# Editing an antibody Fv against the PH domain of diacylglycerol kinase delta

The starting design was an antibody Fv modelled against strands and adjoining loops of the PH domain of mouse diacylglycerol kinase delta. All structures and binding changes described here were computed by a model that assesses predicted interfaces, and none was measured.

Target sequence: TILKEGMLTKQNNSFQRSKRRYFKLRGRTLYYAKTAKSIIFDEVDLTDASVAESSTKNVNNSFTVITPCRKLILCADNRKEMEDWIAALKTVQN

Starting Fv: VH: QVQLQQSAAELARPGASVKMSCKASGYTSSHRHIHWVKQRPGQGLEWIGYIMWFNGFAEYNQNFKDKTTLTADKSSSTAYMQLNSLTSEDSAVYYCARANYRGLLEYWGQGTLVTVSA VL: DIVLTQSPASLAVSLGQRATISCRASESLSAEGDEDFNWFQQTPGQPPKLLIYGASNLASGVPARFSGSGSGTDFSLNIHPMEEDDTAMYFCQQDLGLPFTFGGGTKLEIK

Modelled complex:
Amino acid sequence: TILKEGMLTKQNNSFQRSKRRYFKLRGRTLYYAKTAKSIIFDEVDLTDASVAESSTKNVNNSFTVITPCRKLILCADNRKEMEDWIAALKTVQN
Amino acid sequence: QVQLQQSAAELARPGASVKMSCKASGYTSSHRHIHWVKQRPGQGLEWIGYIMWFNGFAEYNQNFKDKTTLTADKSSSTAYMQLNSLTSEDSAVYYCARANYRGLLEYWGQGTLVTVSA
Amino acid sequence: DIVLTQSPASLAVSLGQRATISCRASESLSAEGDEDFNWFQQTPGQPPKLLIYGASNLASGVPARFSGSGSGTDFSLNIHPMEEDDTAMYFCQQDLGLPFTFGGGTKLEIK
């Protein structure tokens, strides 16, 4: 069962442009693909993850997902959607 | 080097089921989708679907959704495809393929021939 | 589903000459500055072998006589000079969206 899905802007490593990705939250795993119709090409295990709104001078509506192995900086299209994502992610991190 | 070893050819009767395997070796990449592809004699290639090793999550071509079941056993590095309710249209070579680090279908098994005859 | 139309279905080329195979997609395969379009070679009794990825990039171990070009909906595979080992079926493939789809194939032979 998909708990939440939709497009988010994902910031990559410091020298690459951010990219739009389609995310699907299912169980304790966050999956993503290039578009809603594209193959899922990566996943993030949310066990022991932390999620918080982030403040970045050039980026609005951003939040950060930190796991032992990964750090994801994600930007929603508006504040409502950001808050909805944070809420959904917090329901599965525990 | 990544190698995919597929199970032996299958001879089956209409209405039966067959389950074939695809065993991977030499693979350590975090992006480990196993794709399955059908090729009927003298015809082109049809993508069936893929499965993720990590959790068994699979996505199917709609045309194969009721025909096939993809599973995986992480401990043995083996993916499986089951074909149900066999008909003559299912007679084909079935390949497994694994994506490389770019997501491209670079590594292929040798194929498993399925022959369905009355 | 994205339809790939290959032409010609069969092609015979003299040793040393140029072979050109075309593939047209039913919708643009351009995404994020890249082309989600690939070429495969298949000799009888063997699995497909990746030749070209991203429309124009040679896969590892593929000789420089193979080249790919095109963008959007129109793509070409070029082989020059044609050698005996190049006798095979050639398939184009898109990986922009699920399901992945292939062209119908082109049989290439020495004339």
């Amino acid at each position: 069962t998909i708990l939440k899905e939709g497009m988010l802007t994902k910031q990559n490593n410091s020298f690459q442009r951010s990219k739009r990705r389609y995310f699907k939250l299912r169980g304790r795993t966050l999956y993503y693909a290039k578009t809603a119709k594209s193959i899922i090409f990566d996943e993030v295990d949310l066990t022991d993850a932390s999620v918080a709104e982030s403040s970045t001078k050039n980026v609005n509506n951003s939040f950060t997902v930190i796991t032992p192995c990964r750090k994801l900086i994600l930007c929603a299209d508006n504040r409502k959607e950001m808050e909805d994502w944070i809420a959904a992610l917090k329901t599965v991190q525990n | 080097q990544v190698q995919l070893q597929q199970s032996a050819a299958e001879l089956a009767r209409p209405g039966a089921s067959v389950k074939m395997s695809c065993k991977a070796s030499g693979y350590t990449s975090s992006h480990r989708h196993i794709h399955w592809v059908k090729q009927r004699p003298g015809q082109g290639l049809e993508w069936i679907g893929y499965i993720m090793w990590f959790n068994g999550f699979a996505e199917y071509n709609q045309n194969f959704k009721d025909k096939t079941t993809l599973t995986a056993d992480k401990s043995s590095s083996t993916a499986y495809m089951q074909l149900n309710s066999l008909t003559s249209e299912d007679s084909a070579v079935y390949y497994c393929a694994r994506a490389n680090y770019r997501g491209l279908l670079e590594y292929w098994g040798q194929g498993t021939l399925v022959t369905v005859s009355a | 589903d994205i339809v790939l139309t290959q032409s010609p279905a069969s092609l015979a080329v003299s040793l040393g000459q140029r072979a050109t195979i075309s593939c047209r997609a039913s919708e643009s395969l351009s995404a994020e500055g890249d082309e989600d379009f690939n070429w495969f070679q298949q000799t009888p009794g063997q699995p497909p072998k990746l030749l070209i990825y991203g429309a124009s990039n040679l896969a590892s171990g593929v000789p420089a006589r193979f080249s790919g070009s095109g963008s959007g909906t129109d793509f070409s595979l070029n082989i020059h000079p044609m050698e005996e080992d190049d006798t095979a079926m050639y398939f184009c493939q898109q990986d922009l969206g699920l399901p992945f789809t292939f062209g119908g194939g082109t049989k290439l032979e020495i004339k």

HC and LC mark the antibody's heavy and light chains, and residues without a chain label belong to the target. Numbering runs sequentially along each chain, without an antibody scheme.

The Fv sat around the target loop containing Ile39 and Ile40. HC Tyr50 and LC Phe100 lay against Ile39, while HC His33 hydrogen-bonded to the backbone of Ile40. LC Leu98 covered Ser38 and Ile39 and formed a backbone-to-backbone hydrogen bond with Lys37, and the backbone of LC Leu96 bonded to Ser38.

In CDR-H2, HC Met52 touched Tyr31 and Ile40, HC Asn55 hydrogen-bonded to Tyr31, and HC Phe57 rested on Arg26 and Ile40. CDR-L1 supplied salt bridges, from LC Glu32 to Lys19 and Arg21 and from LC Asp36 to Lys34.

## 1. LC E32Q

With LC E32Q in CDR-L1, the Fv was predicted to bind worse than the starting design. The glutamate had paired with Lys19 and Arg21, and the variant could not be placed reliably on the target. Glutamine has much the same size but no charge, which suggests that this basic patch favored an acidic partner. The starting design remained the baseline.

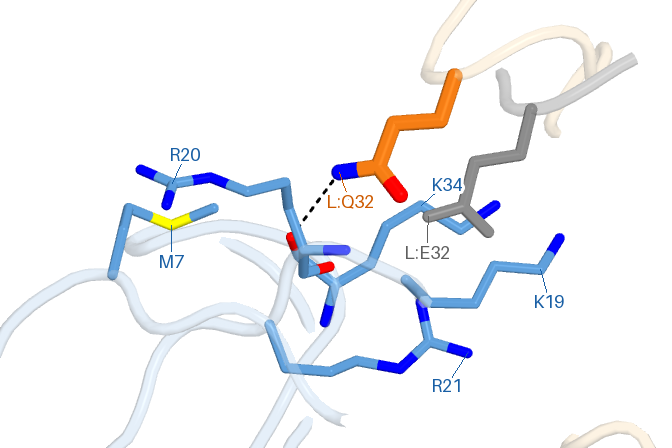
LC E32Q near target Lys19, Arg21 and Lys34, with the old side chain in gray, the new one in orange and target residues in blue. These views use one predicted model apiece and draw its polar contacts as dashes; the text goes by what most predictions agree on, which may be fewer bonds.

## 2. HC E59M / LC L96S

The pair HC E59M / LC L96S was predicted to bind far worse and was dropped. HC Glu59 in CDR-H2 had only grazed Lys24 and Ile40, while LC Leu96 in CDR-L3 had bonded to Ser38 through its backbone. No trustworthy pose emerged for the variant. Losing a charge near Lys24, or a bulky side chain that supported CDR-L3, could have been responsible, but this step did not separate them.

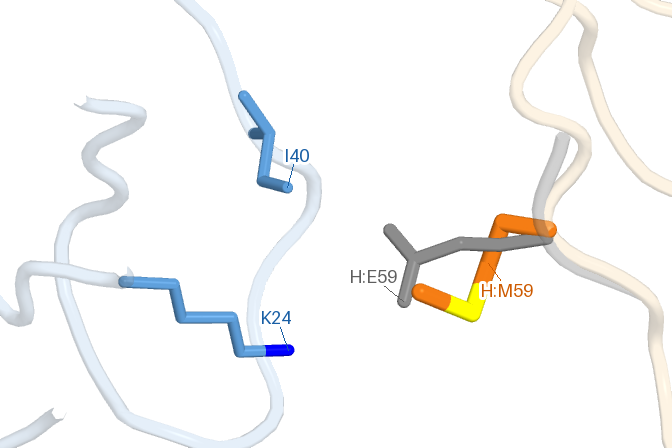
HC E59M beside target Lys24 and Ile40, with the variant laid onto the earlier design's pose.

## 3. HC F57Y

HC F57Y in CDR-H2 was predicted to bind better and became the baseline. Phenylalanine had rested on Arg26 and Ile40. Tyrosine stayed against Arg26, lay on Tyr31 in place of Ile40, and hydrogen-bonded to Lys24. The likely advantage was a hydroxyl that could reach a polar neighbor while the aromatic ring continued to pack.

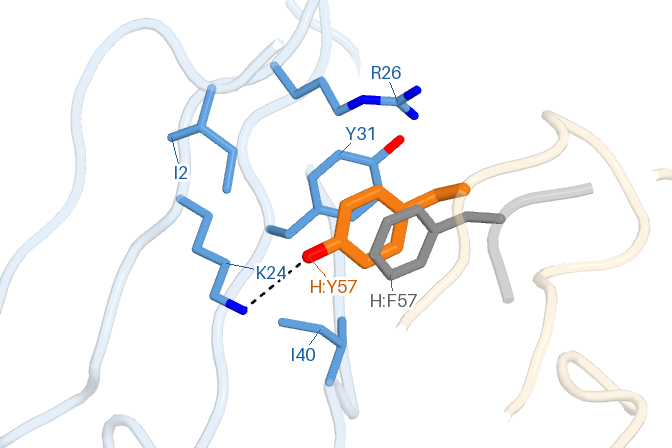
HC F57Y among target Lys24, Arg26, Tyr31 and Ile40.

## 4. LC G97E

Adding LC G97E in CDR-L3 gave a design predicted to bind better, and the edit was kept. Glycine had scarcely reached Lys37, whereas glutamate lay against it, and LC Leu98 gave up its own packing there. An acidic side chain suits the surroundings of a lysine, although no salt bridge was seen. The gain may have come from added contact surface, general charge attraction or both.

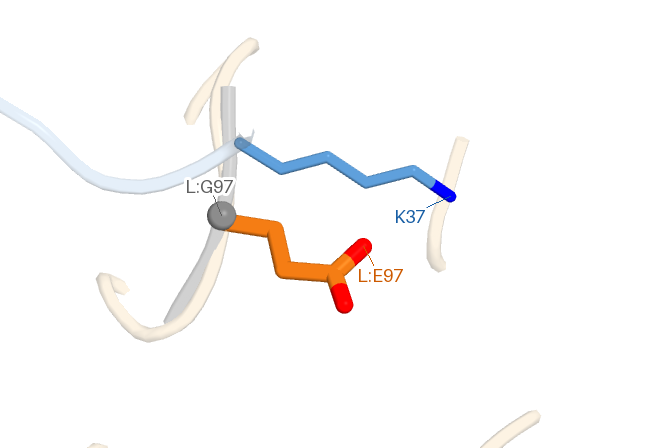
LC G97E next to target Lys37.

## 5. HC R32K

The CDR-H1 edit HC R32K was predicted to bind better and joined the baseline. Arginine had formed salt bridges with Asp42 and Glu43, leaned on Glu43 and hydrogen-bonded to the backbone of Phe41. Lysine retained the interactions with the acidic pair but lost the backbone bond. The contacts alone did not explain the improvement.

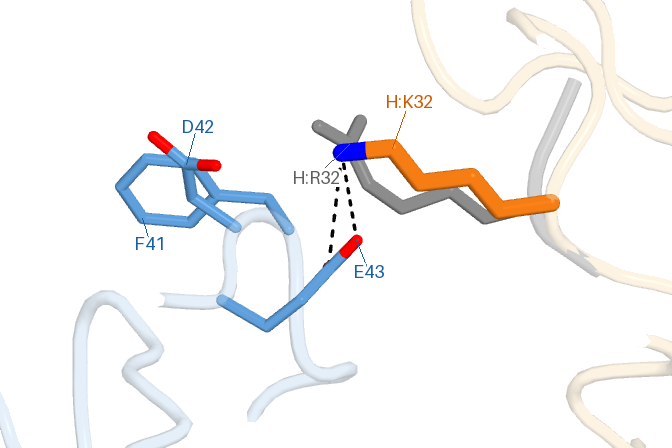
HC R32K with target Phe41, Asp42 and Glu43.

## 6. HC N55G

Predicted binding was about the same with HC N55G, so the baseline kept asparagine. The hydrogen bond to Tyr31 disappeared, and the glycine backbone bonded to Arg26. Nearby, HC Phe54 picked up Thr29 and Asp45, while LC Leu98 regained its packing against Lys37. These new contacts may have offset the loss.

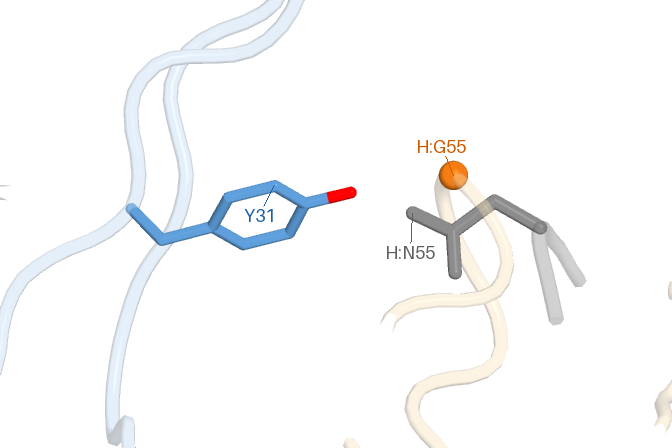
HC N55G beside target Tyr31.

## 7. HC Y50N

HC Y50N in CDR-H2 was predicted to bind far worse and was discarded. Tyrosine had sat against Ile39, but the shorter asparagine hardly reached it, and the Fv shifted on the target. A small polar amide was probably a poor replacement for a broad ring beside this hydrophobic side chain.

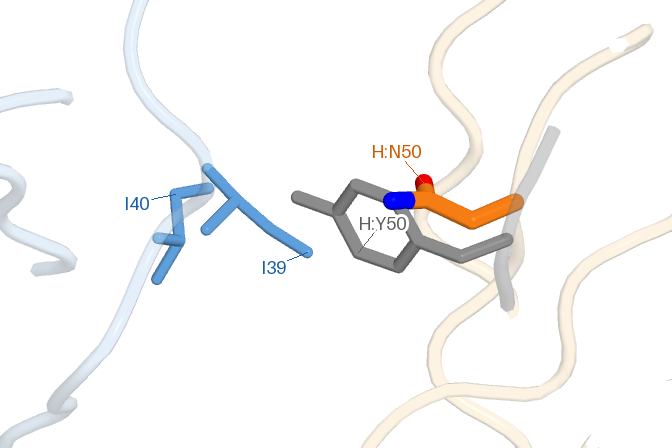
HC Y50N with target Ile39 and Ile40.

## 8. LC D36L

The variant carrying LC D36L in CDR-L1 was predicted to bind worse, so aspartate stayed. Although it had paired with Lys34 in the starting design, it had no consistent target contact in this baseline, and neither did leucine. Elsewhere, LC Leu98 traded packing on Ile39 for Lys37. The cost may have been indirect, through altered loop positioning or less negative charge near a basic surface.

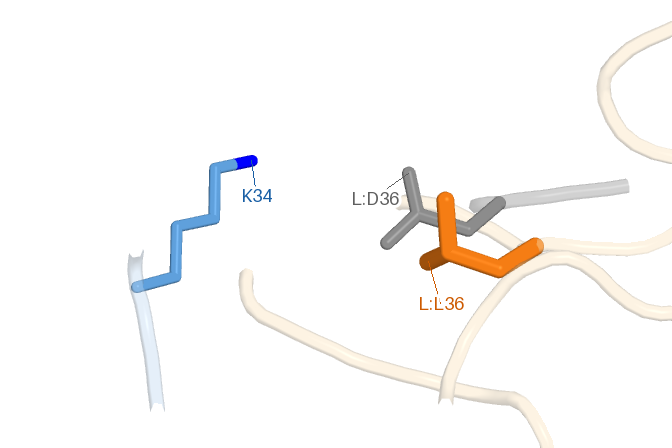
LC D36L near target Lys34.

## 9. HC Y50F

With HC Y50F, the Fv was predicted to bind far worse, and the baseline was unchanged. Phenylalanine still lay against Ile39, but HC Met52 lost its contact with Ile40. Since the edit removed only a hydroxyl, the ring alone appeared insufficient. That hydroxyl may have helped position CDR-H2 against the target loop.

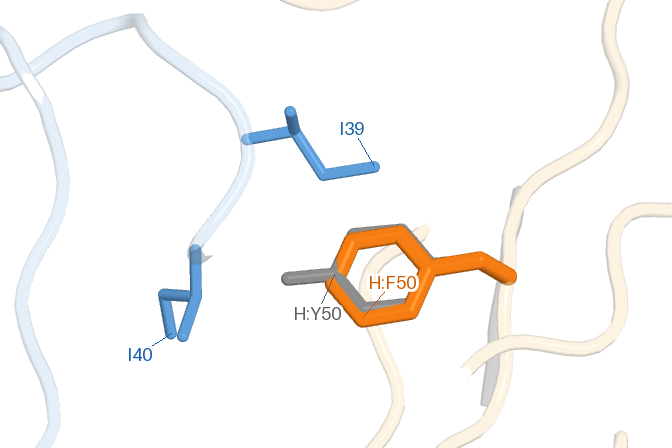
HC Y50F beside target Ile39 and Ile40.

## 10. HC K32R / LC D36Y / LC L96V

Together, HC K32R / LC D36Y / LC L96V were predicted to bind far worse, and the set was rejected. In the baseline, HC Lys32 had paired with Asp42 and Glu43, LC Asp36 had lacked a stable partner, and LC Leu96 had only brushed Ser38. The variant's placement was too uncertain to assign contacts. Restoring arginine undid the favorable edit of step 5, but the loss could not be pinned on any single change.

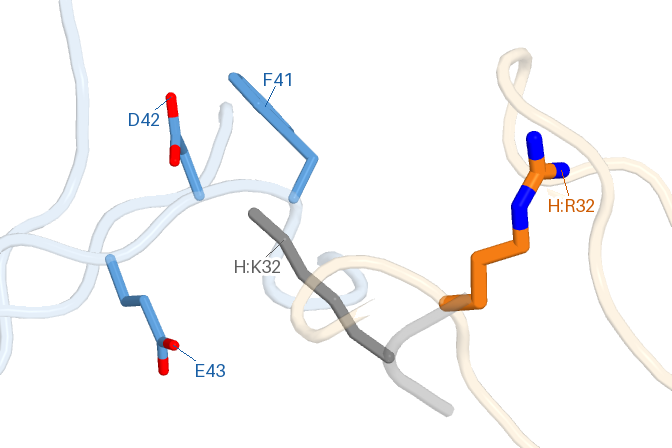
The HC K32R edit with target Phe41, Asp42 and Glu43.

## 11. HC K32R / LC E32Y / LC D36Y

The combination HC K32R / LC E32Y / LC D36Y was also predicted to bind far worse and was set aside. HC Lys32 had bridged to Asp42 and Glu43, and LC Glu32 to Arg21, but the variant had no dependable pose for comparison. Two CDR-L1 acids had become bulky neutral rings. A penalty for removing that charge would agree with steps 1 and 8, although the individual effects were unresolved here.

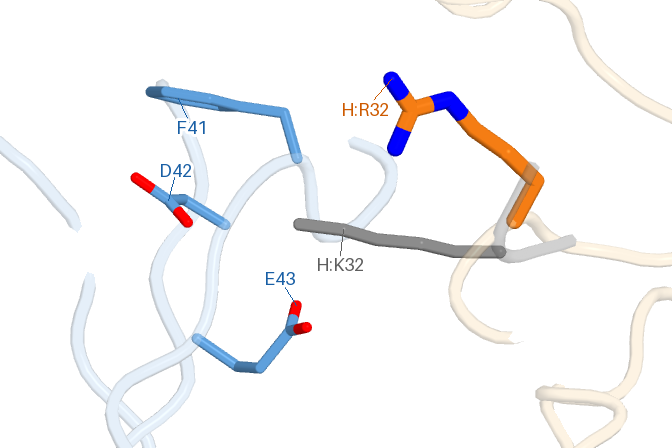
HC K32R near target Phe41, Asp42 and Glu43, with the variant superimposed on the earlier design's pose.

## 12. LC E97D

LC E97D left predicted binding essentially unchanged, and glutamate was retained. Aspartate lay against Lys37 just as glutamate had. With the negative charge preserved, this contact seemed to tolerate a side chain one carbon shorter.

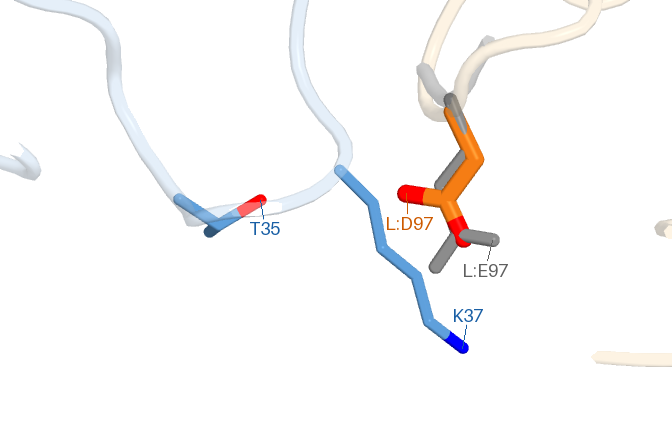
LC E97D with target Thr35 and Lys37.

## 13. LC L58R

An Fv with LC L58R in CDR-L2 was predicted to bind about as well as the baseline, and the edit was not adopted. Neither leucine nor arginine engaged the target consistently, which probably explains why adding a charge here mattered little.

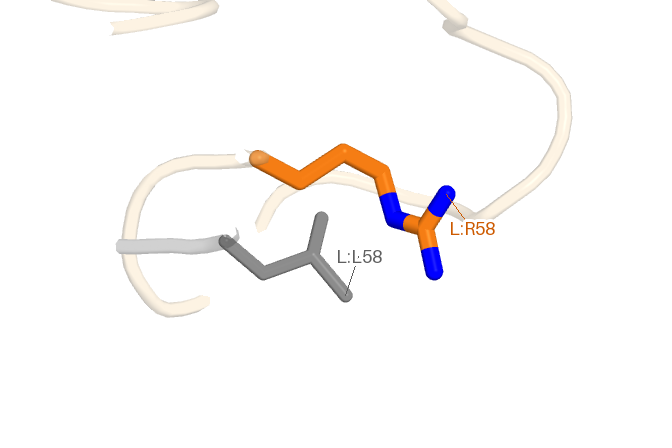
LC L58R, with no target residue close enough to be drawn.

## 14. HC Y50W

HC Y50W was predicted to bind far worse, leaving tyrosine in place. Tryptophan touched Ile40 as well as Ile39, but its neighbors' contacts changed: HC Met52 moved from Ile40 to Glu43, and HC Phe54 lost Glu43. The larger ring may have disturbed CDR-H2. Taken with asparagine and phenylalanine, it suggested that this site needed both the shape and the hydroxyl of tyrosine.

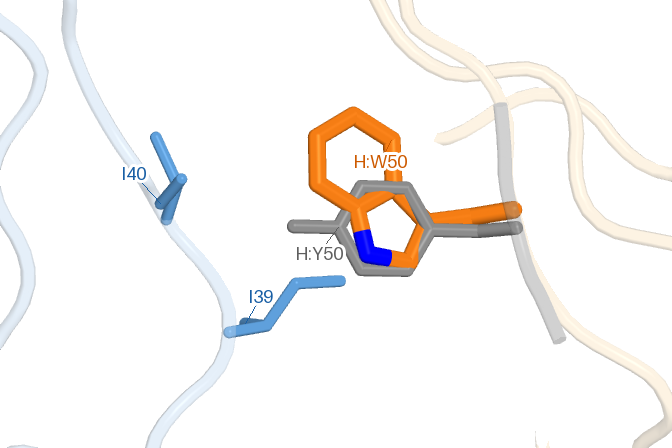
HC Y50W next to target Ile39 and Ile40.

## 15. HC F54R / HC N55T

The double edit HC F54R / HC N55T was predicted to bind better and became the baseline. Arginine kept the packing that phenylalanine had made with Glu43 and added a salt bridge to it. Threonine preserved the hydrogen bond to Tyr31 and also packed against that residue, as its branched side chain is suited to do.

Meanwhile, HC Lys32 lost both its packing and its salt bridge with Glu43, so that acid effectively changed partners. Both edits made chemical sense, but neither was tested alone.

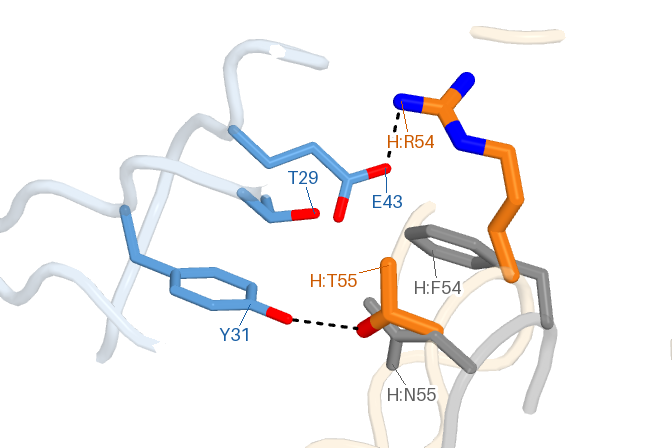
HC F54R / HC N55T with target Thr29, Tyr31 and Glu43.

## 16. HC G103Y / LC A31L / LC L96V

With HC G103Y / LC A31L / LC L96V, the design was predicted to bind better, and all three edits were carried forward. Neither HC Gly103 in CDR-H3 nor LC Ala31 in CDR-L1 had held a regular target contact. The new tyrosine lay against Phe41 and hydrogen-bonded to its backbone, while the new leucine reached Lys34 and Thr35. LC Val96 only skimmed Ser38, like the leucine before it, and HC Thr55 gained contact with Thr29.

Larger side chains covering unused surface offered a plausible explanation, though the credit could not be divided among the edits.

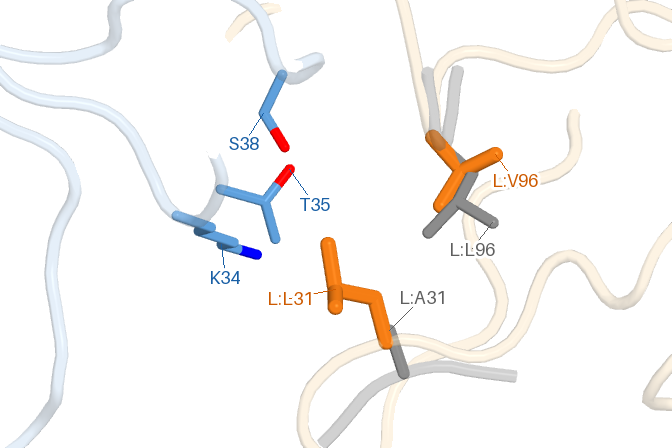
LC A31L / LC L96V near target Lys34, Thr35 and Ser38.

## 17. HC T28S

HC T28S in CDR-H1 made no appreciable difference to predicted binding and was not kept. Neither threonine nor serine had a persistent target contact, so the missing methyl group probably had little to affect.

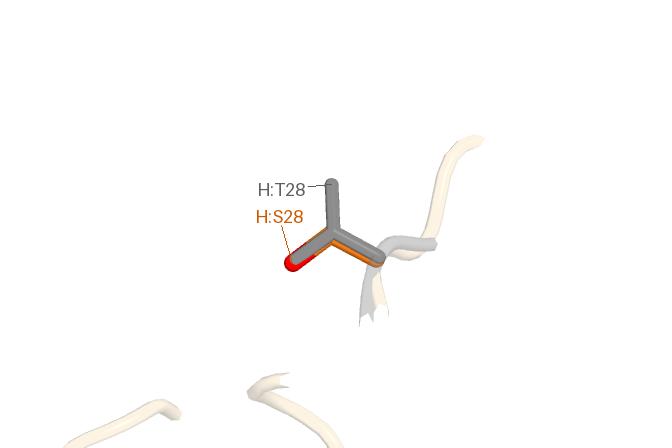
HC T28S, with no target residue near enough to be shown.

## The resulting design

The best design was the one from step 16, which was predicted to bind far better than the start. It carried HC R32K/F54R/N55T/F57Y/G103Y and LC A31L/L96V/G97E.

Final Fv: VH: QVQLQQSAAELARPGASVKMSCKASGYTSSHKHIHWVKQRPGQGLEWIGYIMWRTGYAEYNQNFKDKTTLTADKSSSTAYMQLNSLTSEDSAVYYCARANYRYLLEYWGQGTLVTVSA VL: DIVLTQSPASLAVSLGQRATISCRASESLSLEGDEDFNWFQQTPGQPPKLLIYGASNLASGVPARFSGSGSGTDFSLNIHPMEEDDTAMYFCQQDVELPFTFGGGTKLEIK

Its interface was modelled with confidence. HC Tyr50 hydrogen-bonded to the backbone of Ile40 as well as touching Ile39, a possible reason why its replacements fared so poorly. HC Arg54 formed salt bridges with Glu43 and Asp45 and a hydrogen bond with Thr29, and HC Glu59 paired with Lys24. HC Lys32 was no longer among the main contacts.

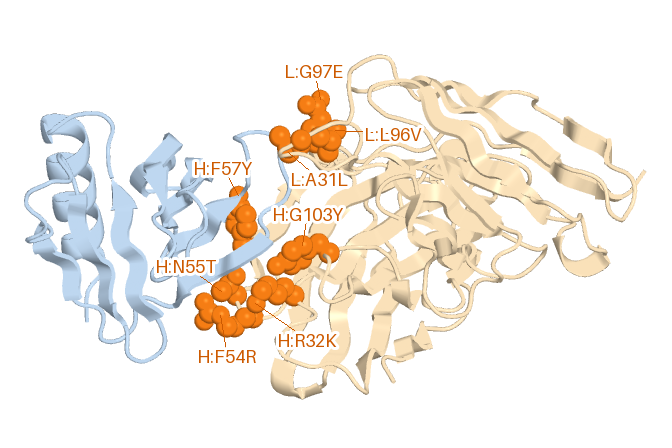
The whole final complex, with the target in pale blue, the binder in pale orange and side chains that differ from the start as orange spheres.

## What this target wants from a binder

The predictions favored a close fit around Ile39 and Ile40, combining hydrophobic packing with hydrogen bonds to the target backbone. HC His33, HC Tyr50, HC Met52, LC Leu98 and LC Phe100 supplied that fit. Of these, only HC Tyr50 was varied, and tyrosine was strongly preferred.

Around this center, the predictions favored complementary charges: LC Glu32 facing Lys19 and Arg21, and either acid at LC position 97 beside Lys37. Lysine was preferred to arginine at HC position 32, and tyrosine to phenylalanine at HC position 57, where it shared Lys24 with HC Glu59. Grouped edits gave less direct support for a basic HC Arg54 by Glu43 and Asp45, a small polar HC Thr55 on Tyr31, an aromatic HC Tyr103 on Phe41 and an aliphatic LC Leu31 against Lys34 and Thr35.

The changes to avoid, by these predictions, were replacing HC Tyr50, even with another aromatic residue, and removing the acids at LC positions 32 and 36. The pair HC E59M / LC L96S was also costly, while edits at HC position 28 and LC position 58, away from the contact surface, brought no predicted benefit.